# Antibody variants against an SCP2 domain-containing protein

Target, an SCP2 domain-containing protein from Actinomycetota: MNDTRTIQFRVVMAKNDERVDGPDDADTVATIAKADAAMDPTVAFMRGKLKITGPTGPLFDALSSGRAAEVIARLLAG

Starting antibody Fv, with each chain numbered sequentially: VH: EVQLVESGGGLVQPGGSLRLSCAASGFTSSNYQIHWVRQAPGKGLEWVGALIPDGFTLYNSNLKSRFTISRDTSKNTVYLQMNSLRAEDTAVYYCARGSDNPEDLEFFYWGQGTLVTVSS VL: DIQMTQSPSSLSASVGDRVTITCRASESINKYLSWYQQKPGKAPKLLIYNADNLQSGVPSRFSGSGSGTDFTLTISSLQPEDFATYYCKQEHSWRQTFGQGTKVEIK

Predicted starting complex, target first:
Amino acid sequence: MNDTRTIQFRVVMAKNDERVDGPDDADTVATIAKADAAMDPTVAFMRGKLKITGPTGPLFDALSSGRAAEVIARLLAG
Amino acid sequence: EVQLVESGGGLVQPGGSLRLSCAASGFTSSNYQIHWVRQAPGKGLEWVGALIPDGFTLYNSNLKSRFTISRDTSKNTVYLQMNSLRAEDTAVYYCARGSDNPEDLEFFYWGQGTLVTVSS
Amino acid sequence: DIQMTQSPSSLSASVGDRVTITCRASESINKYLSWYQQKPGKAPKLLIYNADNLQSGVPSRFSGSGSGTDFTLTISSLQPEDFATYYCKQEHSWRQTFGQGTKVEIK
């Protein structure tokens, strides 16, 4: 079953400096620090470095499809 | 005390199916990552897959189409469903968990293993 | 997949010897490597995590070192109970992989 809920990704580059992709009213918000953002996001989630608020389904869909890795890499690169 | 006990191994014909159980005690299994690792007789260790908290599953790419990991929370038990079994699936199957931190990926707790033999 | 290559595949040593086992990763795995000991008929036992941290309850004669691609497990003074096969495992990737193992035989 495809999850129709939305997700926003955040890479925390520094104090008060976040790079963001996705709607501000997303159902799920996934956040990772710059220091961890080069890590495979599935591993980052398993290690507690990719943190979420809201339902987990949108994150799991993004991890499985490779979209999470693509978005986080783009945000990290600028 | 944390314990993992595998069961359900046995002799099965090629093409058959088998479901292994990993019964957990001393902790709530849905709060931890539970991994399956197998070892063919006389061979090394091979990671099979994992069930992550919140139900996310991951598999060794060589096994993904034939193996499924699931959980029965009411029985505190994780399952490995194996389908279309082949001779090369003959192995002792272990379940394993990290230490007390649910985010640990090194395997501190192991079951004793259950033997699966795939033979005519 | 990240391939882990152990060296040697087997060795024979005397009680009291210093034993060194190496593990090489096909790409950098930072320090996300664990070492396991397995005796015949038993489940593996965690010895070292994060390349160089000794697991509680493991004798201090065991030590680990390395980062990146090259890692070493050292037994400073081999004991009769150290007869076993030793495996490294990388957990840098979610698809975790083990080395092929190193069998240590006591003369």
């Amino acid at each position: 079953m495809n999850d129709t809920r939305t997700i926003q990704f955040r890479v925390v580059m520094a104090k008060n400096d976040e790079r963001v992709d996705g709607p501000d009213d997303a159902d799920t918000v996934a956040t990772i620090a710059k220091a961890d953002a080069a890590m495979d996001p599935t591993v980052a989630f398993m290690r507690g470095k990719l943190k979420i608020t809201g339902p987990t389904g949108p994150l799991f869909d993004a991890l499985s499809s490779g979209r999470a890795a693509e978005v986080i890499a783009r945000l990290l690169a600028g | 005390e944390v314990q993992l006990v595998e069961s359900g191994g046995g002799l099965v014909q090629p093409g058959g199916s088998l479901r292994l159980s990993c019964a957990a005690s001393g902790f709530t299994s849905s709060n931890y990552q539970i991994h399956w690792v197998r070892q063919a007789p006389g061979k090394g260790l091979e990671w099979v897959g994992a069930l992550i908290p919140d139900g996310f599953t991951l598999y060794n790419s060589n096994l993904k189409s034939r193996f499924t990991i699931s959980r029965d929370t009411s029985k505190n038990t994780v399952y490995l469903q194996m389908n279309s079994l082949r001779a090369e699936d003959t192995a002792v199957y272990y379940c394993a968990r990290g230490s007390d931190n649910p985010e640990d990926l090194e395997f501190f707790y192991w079951g004793q293993g259950t033997l699966v033999t795939v033979s005519s | 997949d990240i391939q882990m290559t152990q060296s040697p595949s087997s060795l024979s040593a005397s009680v009291g010897d210093r034993v060194t086992i190496t593990c090489r990763a096909s790409e950098s795995i930072n320090k996300y490597l664990s070492w396991y000991q397995q005796k015949p008929g038993k489940a593996p036992k965690l010895l070292i995590y994060n390349a160089d941290n000794l697991q509680s309850g493991v004798p201090s004669r065991f030590s680990g070192s390395g980062s990146g691609t090259d890692f070493t497990l050292t037994i400073s003074s081999l004991q009769p109970e150290d007869f076993a096969t030793y495996y490294c495992k990388q957990e840098h990737s979610w698809r975790q992989t083990f080395g092929q193992g190193t069998k240590v035989e006591i003369k």

All structures and binding outcomes here are computed predictions, not measurements.

## 1. What do L:E91→D, L:H92→Y and L:W94→Y do?

These mutations lie in CDR-L3 (H: and L: mark the antibody's heavy and light chains; target residues have no prefix). L:E91 hydrogen-bonds to R47 through its backbone, L:H92 grazes V43 and R47, and L:W94 rests on T42 and V43.

The variant underperforms the starting design, our first reference, in silico. L:D91 adds a salt bridge to R47, but L:Y92 grazes only V43 and L:Y94 keeps only T42. The lost packing may outweigh the new charge pair.

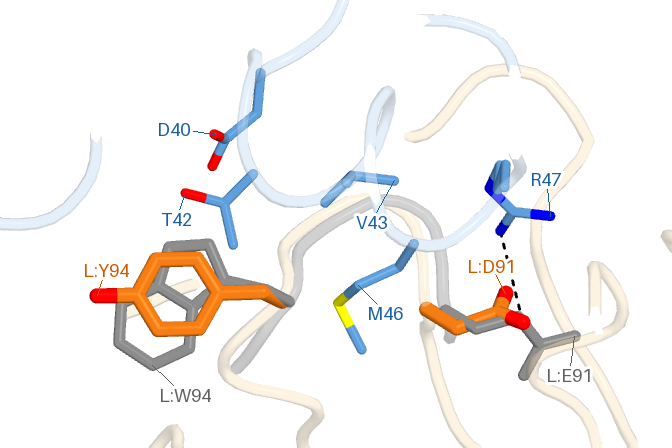
L:W94→Y and L:E91→D near T42, V43 and R47, with old side chains gray, new ones orange and target residues blue. Throughout, dashed lines are the polar contacts of just the one model drawn; some don't hold up in repeat predictions, and the text doesn't count them.

## 2. How does H:L105→F fare with L:E91→F and L:S93→T?

H:L105, in CDR-H3, lies against M46 and R47. L:E91 bonds to R47, and L:S93 brushes V43.

This is a far poorer predicted binder, with no reliable docking. The added rings may crowd R47, though no single mutation can be blamed.

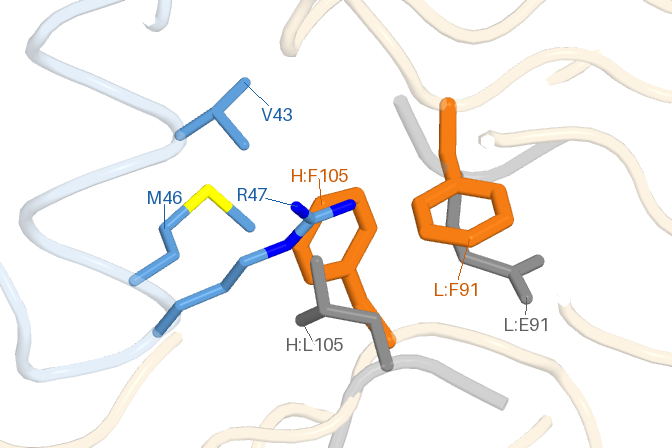
H:L105→F and L:E91→F beside V43, M46 and R47.

## 3. What about H:L58→F, H:L105→I and L:E91→R?

H:L58, in CDR-H2, contacts T42 and M46 on a target helix. H:L105 and L:E91 meet that helix at R47.

The variant scores far below the reference, and its placement is uncertain. Reshaping the leucines could spoil their fit, and the new arginine could repel R47.

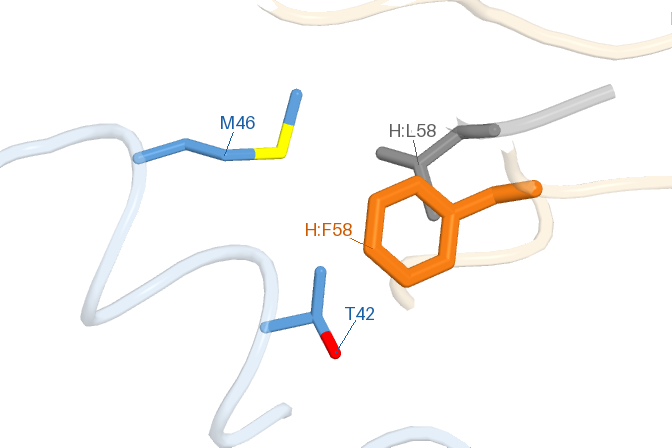
H:L58→F with T42 and M46.

## 4. What follows from L:Y32→N and L:H92→N?

The ring of L:Y32, in CDR-L1, leans on R47, while L:H92 lightly touches V43 and R47.

Binding is predicted to be weaker. L:N32 hydrogen-bonds to R47, L:N92 only skims V43, and L:W94 loses V43. A small amide may be a poor substitute for a ring alongside arginine.

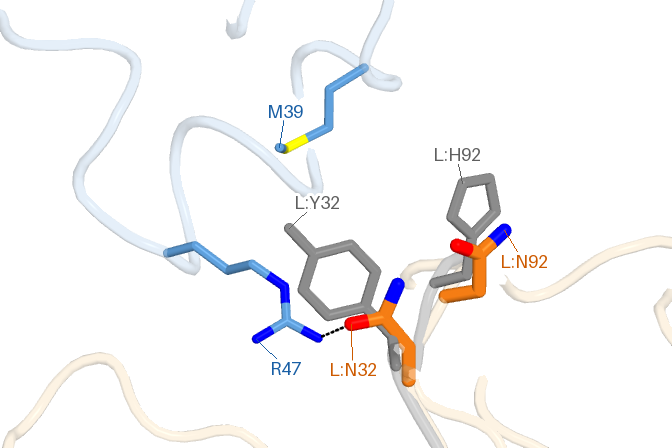
L:Y32→N and L:H92→N near M39 and R47.

## 5. What does H:L58→Y do alone?

The leucine being replaced sits against T42 and M46.

The variant is expected to be a much weaker binder, and no trustworthy pose emerges. Here one mutation is responsible, suggesting that this site suits a compact aliphatic side chain better than a large ring with a polar tip.

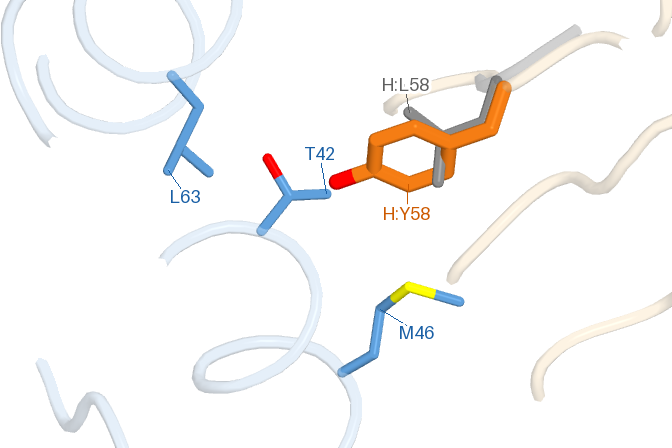
H:L58→Y overlaid on the reference's pose, with T42, M46 and L63.

## 6. How do H:L58→Q and L:W94→Y combine?

Both original residues contact T42, with H:L58 also reaching M46 and L:W94 reaching V43.

The pair greatly underperforms in silico, again without dependable docking. Glutamine may be too polar for M46, but its effect cannot be separated from the tyrosine's.

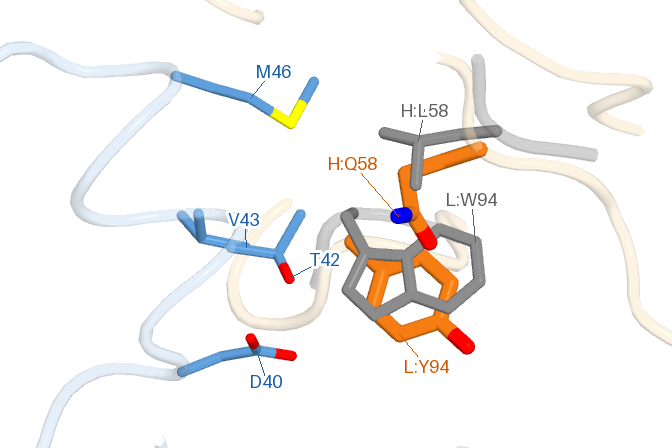
L:W94→Y and H:L58→Q around T42, V43 and M46.

## 7. What does the charge reversal L:R95→E do?

L:R95 belongs to CDR-L3 but makes no lasting contact with the target.

The variant is predicted to bind more tightly and becomes the reference. L:E95 makes no lasting contact either, so contacts do not explain the gain. Altered loop shape or long-range electrostatics might.

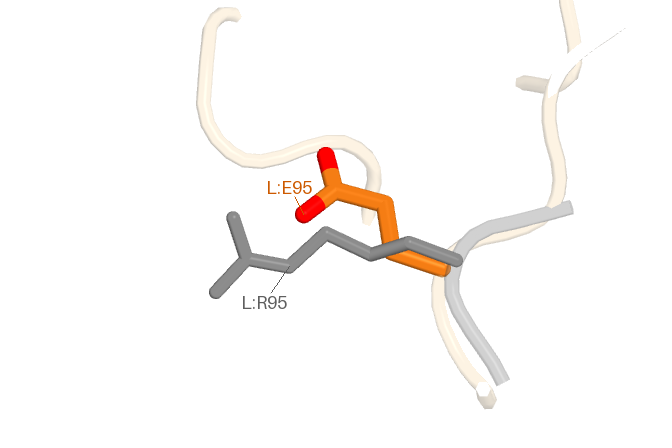
L:R95→E, with no target residue near enough to show.

## 8. What comes of H:L105→Y, L:E91→Y and L:H92→F?

In this reference, H:L105 covers M46 and R47, L:E91 bonds to R47, and L:H92 brushes V43.

The variant scores far lower. Yet the tyrosines preserve the old contacts, L:F92 grazes V43 and R47, and L:Y32 gains a hydrogen bond to R47. The contacts leave the drop unexplained, although crowding is plausible.

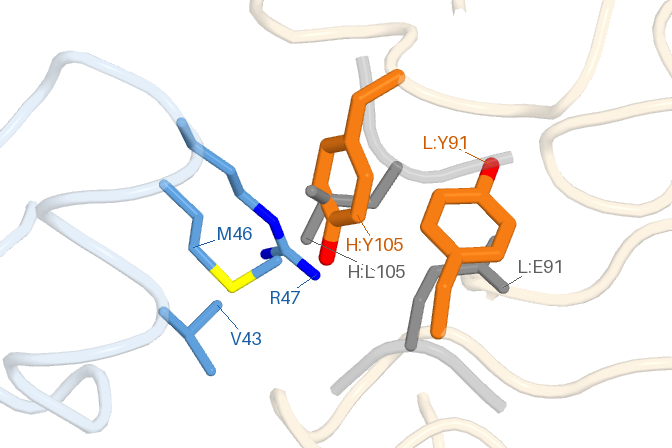
H:L105→Y and L:E91→Y beside V43, M46 and R47.

## 9. What happens with H:D54→R and H:G55→V?

In CDR-H2, H:D54 rests against T56 and F60 on another target helix, and H:G55 just reaches F60.

This is a poorer predicted binder. Both positions lose F60, although H:R54 keeps T56 and H:F56 picks up F45. Arginine may suit this largely nonpolar patch badly, or valine may strain a turn that relies on glycine.

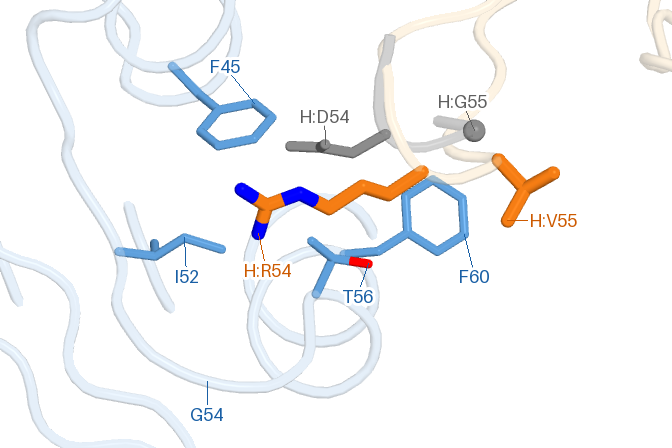
H:D54→R and H:G55→V near F45, T56 and F60.

## 10. How does H:L58→Y fare with H:E103→H and L:Y32→Q?

H:L58 contacts T42 and M46, H:E103 in CDR-H3 lies along R47 and G48, and L:Y32 flanks R47.

Predicted binding is much weaker. H:Y58 and H:H103 keep the old contacts, and the histidine adds a hydrogen bond to the M46 backbone. However, L:Q32 scarcely reaches R47, H:D54 loses F60, and H:F56 trades L63 for T56. Given variant 5, H:Y58 is a likely contributor.

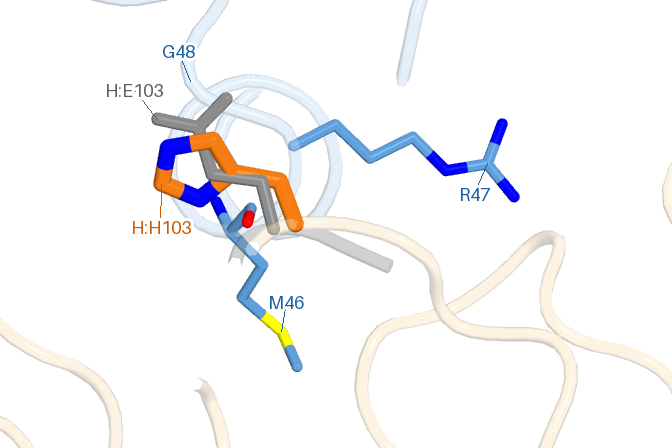
H:E103→H with M46, R47 and G48.

## 11. What is the effect of H:L105→P?

This single mutation replaces the leucine spanning M46 and R47.

The variant scores far below the reference. Proline loses M46 and only grazes R47, and H:D54 loses F60, while L:Y32 gains a hydrogen bond to R47. Proline probably lacks leucine's reach and may also distort CDR-H3.

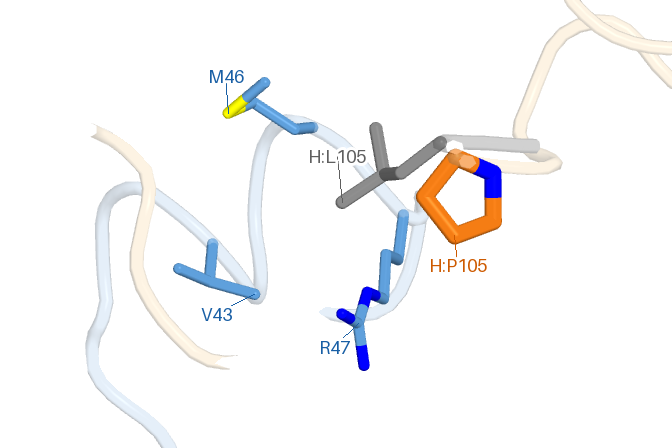
H:L105→P near V43, M46 and R47.

## 12. What do H:D54→L, H:F108→Q and L:W94→P do together?

H:D54 contacts T56 and F60, H:F108 in CDR-H3 has no stable target contact, and L:W94 now rests on T42.

The variant outperforms in silico, and all three mutations enter the reference. H:L54 meets F45 and T56, L:P94 nestles against D40, T42 and V43, and H:F56 gains T42. H:Q108 stays off the target. Leucine plausibly suits the nonpolar patch better than aspartate, and proline may fit the start of the helix snugly, but neither is tested alone.

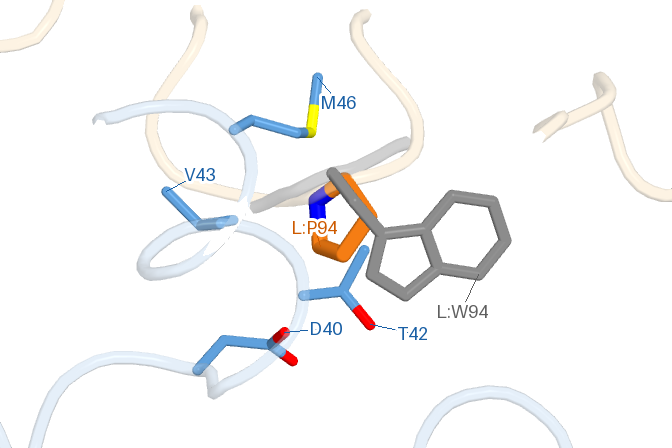
L:W94→P with D40, T42, V43 and M46.

## 13. What about H:N31→D and L:Q96→M?

H:N31, in CDR-H1, has no persistent target contact, and L:Q96, in CDR-L3, skims M46.

The variant scores about level with the reference, so neither mutation is kept. H:D31 remains out of contact and L:M96 still only skims M46, suggesting that both are peripheral.

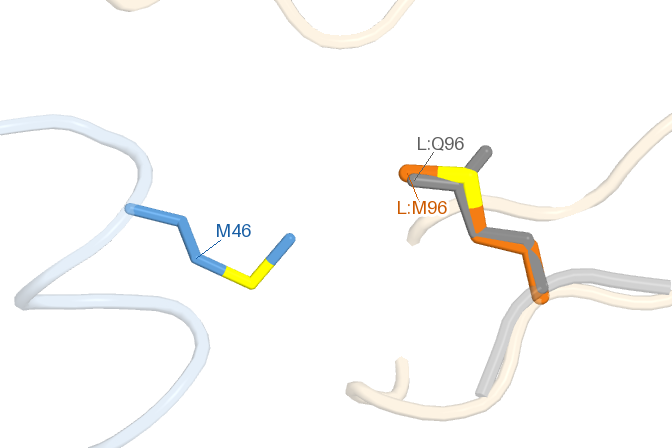
L:Q96→M beside M46.

## 14. What results from H:Q33→N and H:F56→L?

H:Q33, in CDR-H1, hydrogen-bonds to the M46 backbone. H:F56, in CDR-H2, covers T42, F60 and L63.

The variant is expected to be a stronger binder and becomes the reference. H:N33 keeps the hydrogen bond and also presses against M46, while H:L56 contacts F45 and F60. H:E103 leaves G48, gaining a backbone hydrogen bond with R47 and a salt bridge to K49 in the adjoining loop. L:E91 loses its bond to R47. The smaller side chains may together let the antibody settle into a better fit.

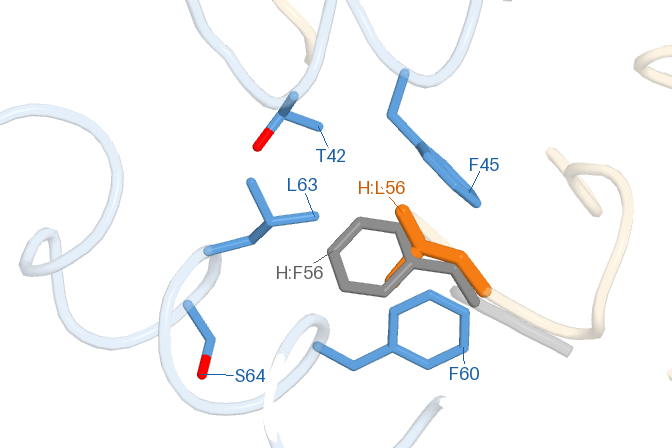
H:F56→L among T42, F45, F60 and L63.

## 15. How do H:E103→W and L:S93→L fare?

H:E103 now contacts and hydrogen-bonds to R47 and pairs with K49. L:S93 brushes V43.

The variant is predicted to bind far more weakly. H:W103 lies on R47 and G48 without the hydrogen bond or salt bridge, and L:L93 meets D40. Losing an acid beside basic residues probably hurts, as might placing leucine against aspartate.

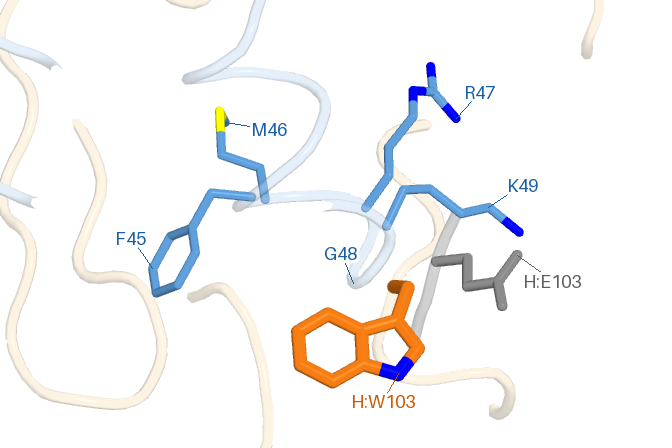
H:E103→W near R47, G48 and K49.

## 16. What follows from H:N33→D, H:L105→F and L:Y32→I?

H:N33 holds M46 by packing and a hydrogen bond, H:L105 spans M46 and R47, and L:Y32 flanks R47.

The variant underperforms by a wide margin in silico. H:D33 lets go of M46 and L:I32 hardly reaches R47, while H:F105 keeps the leucine's contacts. H:E103 adds packing with K49, but H:I52 loses F45, H:L54 loses T56 and H:L58 loses T42. One likely factor is that aspartate, unlike an amide, cannot donate a hydrogen bond to a backbone carbonyl.

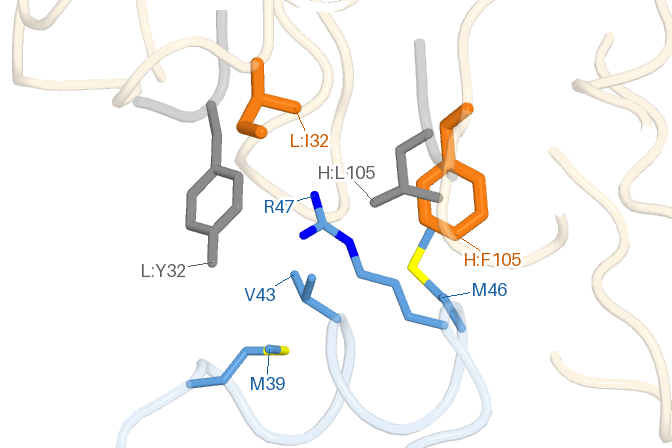
H:L105→F and L:Y32→I near V43, M46 and R47.

## What this target wants from a binder

Variant 14 is the best overall, a far better predicted binder than the start, with a confidently modelled interface. It carries H:Q33→N, H:D54→L, H:F56→L, H:F108→Q, L:W94→P and L:R95→E.

Final sequence: VH: EVQLVESGGGLVQPGGSLRLSCAASGFTSSNYNIHWVRQAPGKGLEWVGALIPLGLTLYNSNLKSRFTISRDTSKNTVYLQMNSLRAEDTAVYYCARGSDNPEDLEFQYWGQGTLVTVSS VL: DIQMTQSPSSLSASVGDRVTITCRASESINKYLSWYQQKPGKAPKLLIYNADNLQSGVPSRFSGSGSGTDFTLTISSLQPEDFATYYCKQEHSPEQTFGQGTKVEIK

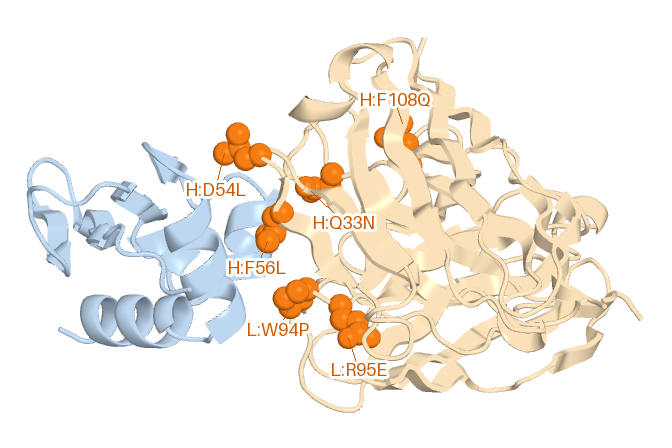
The final complex, with the target pale blue, the antibody pale orange and mutated side chains as orange spheres.

The predictions favor aliphatic side chains over the target's nonpolar face: H:I52 against F45 and M46, H:L54 and H:L56 across F45, T56 and F60, H:L58 against T42 and M46, and H:L105 against M46 and R47. They also favor an amide at H:33 for the M46 backbone, an acid at H:103 for K49, tyrosine at L:32 beside R47, and proline at L:94 near D40, T42 and V43. Most of these preferences are inferred from combined mutations. Glutamate at L:95 helps on its own, without lasting contact.

The predictions argue against replacing H:L58 or H:L105, since every variant that does so scores far lower, and against adding bulky rings around R47. An extra hydrogen bond or salt bridge is no guarantee of better predicted binding, especially when packing is lost along the way.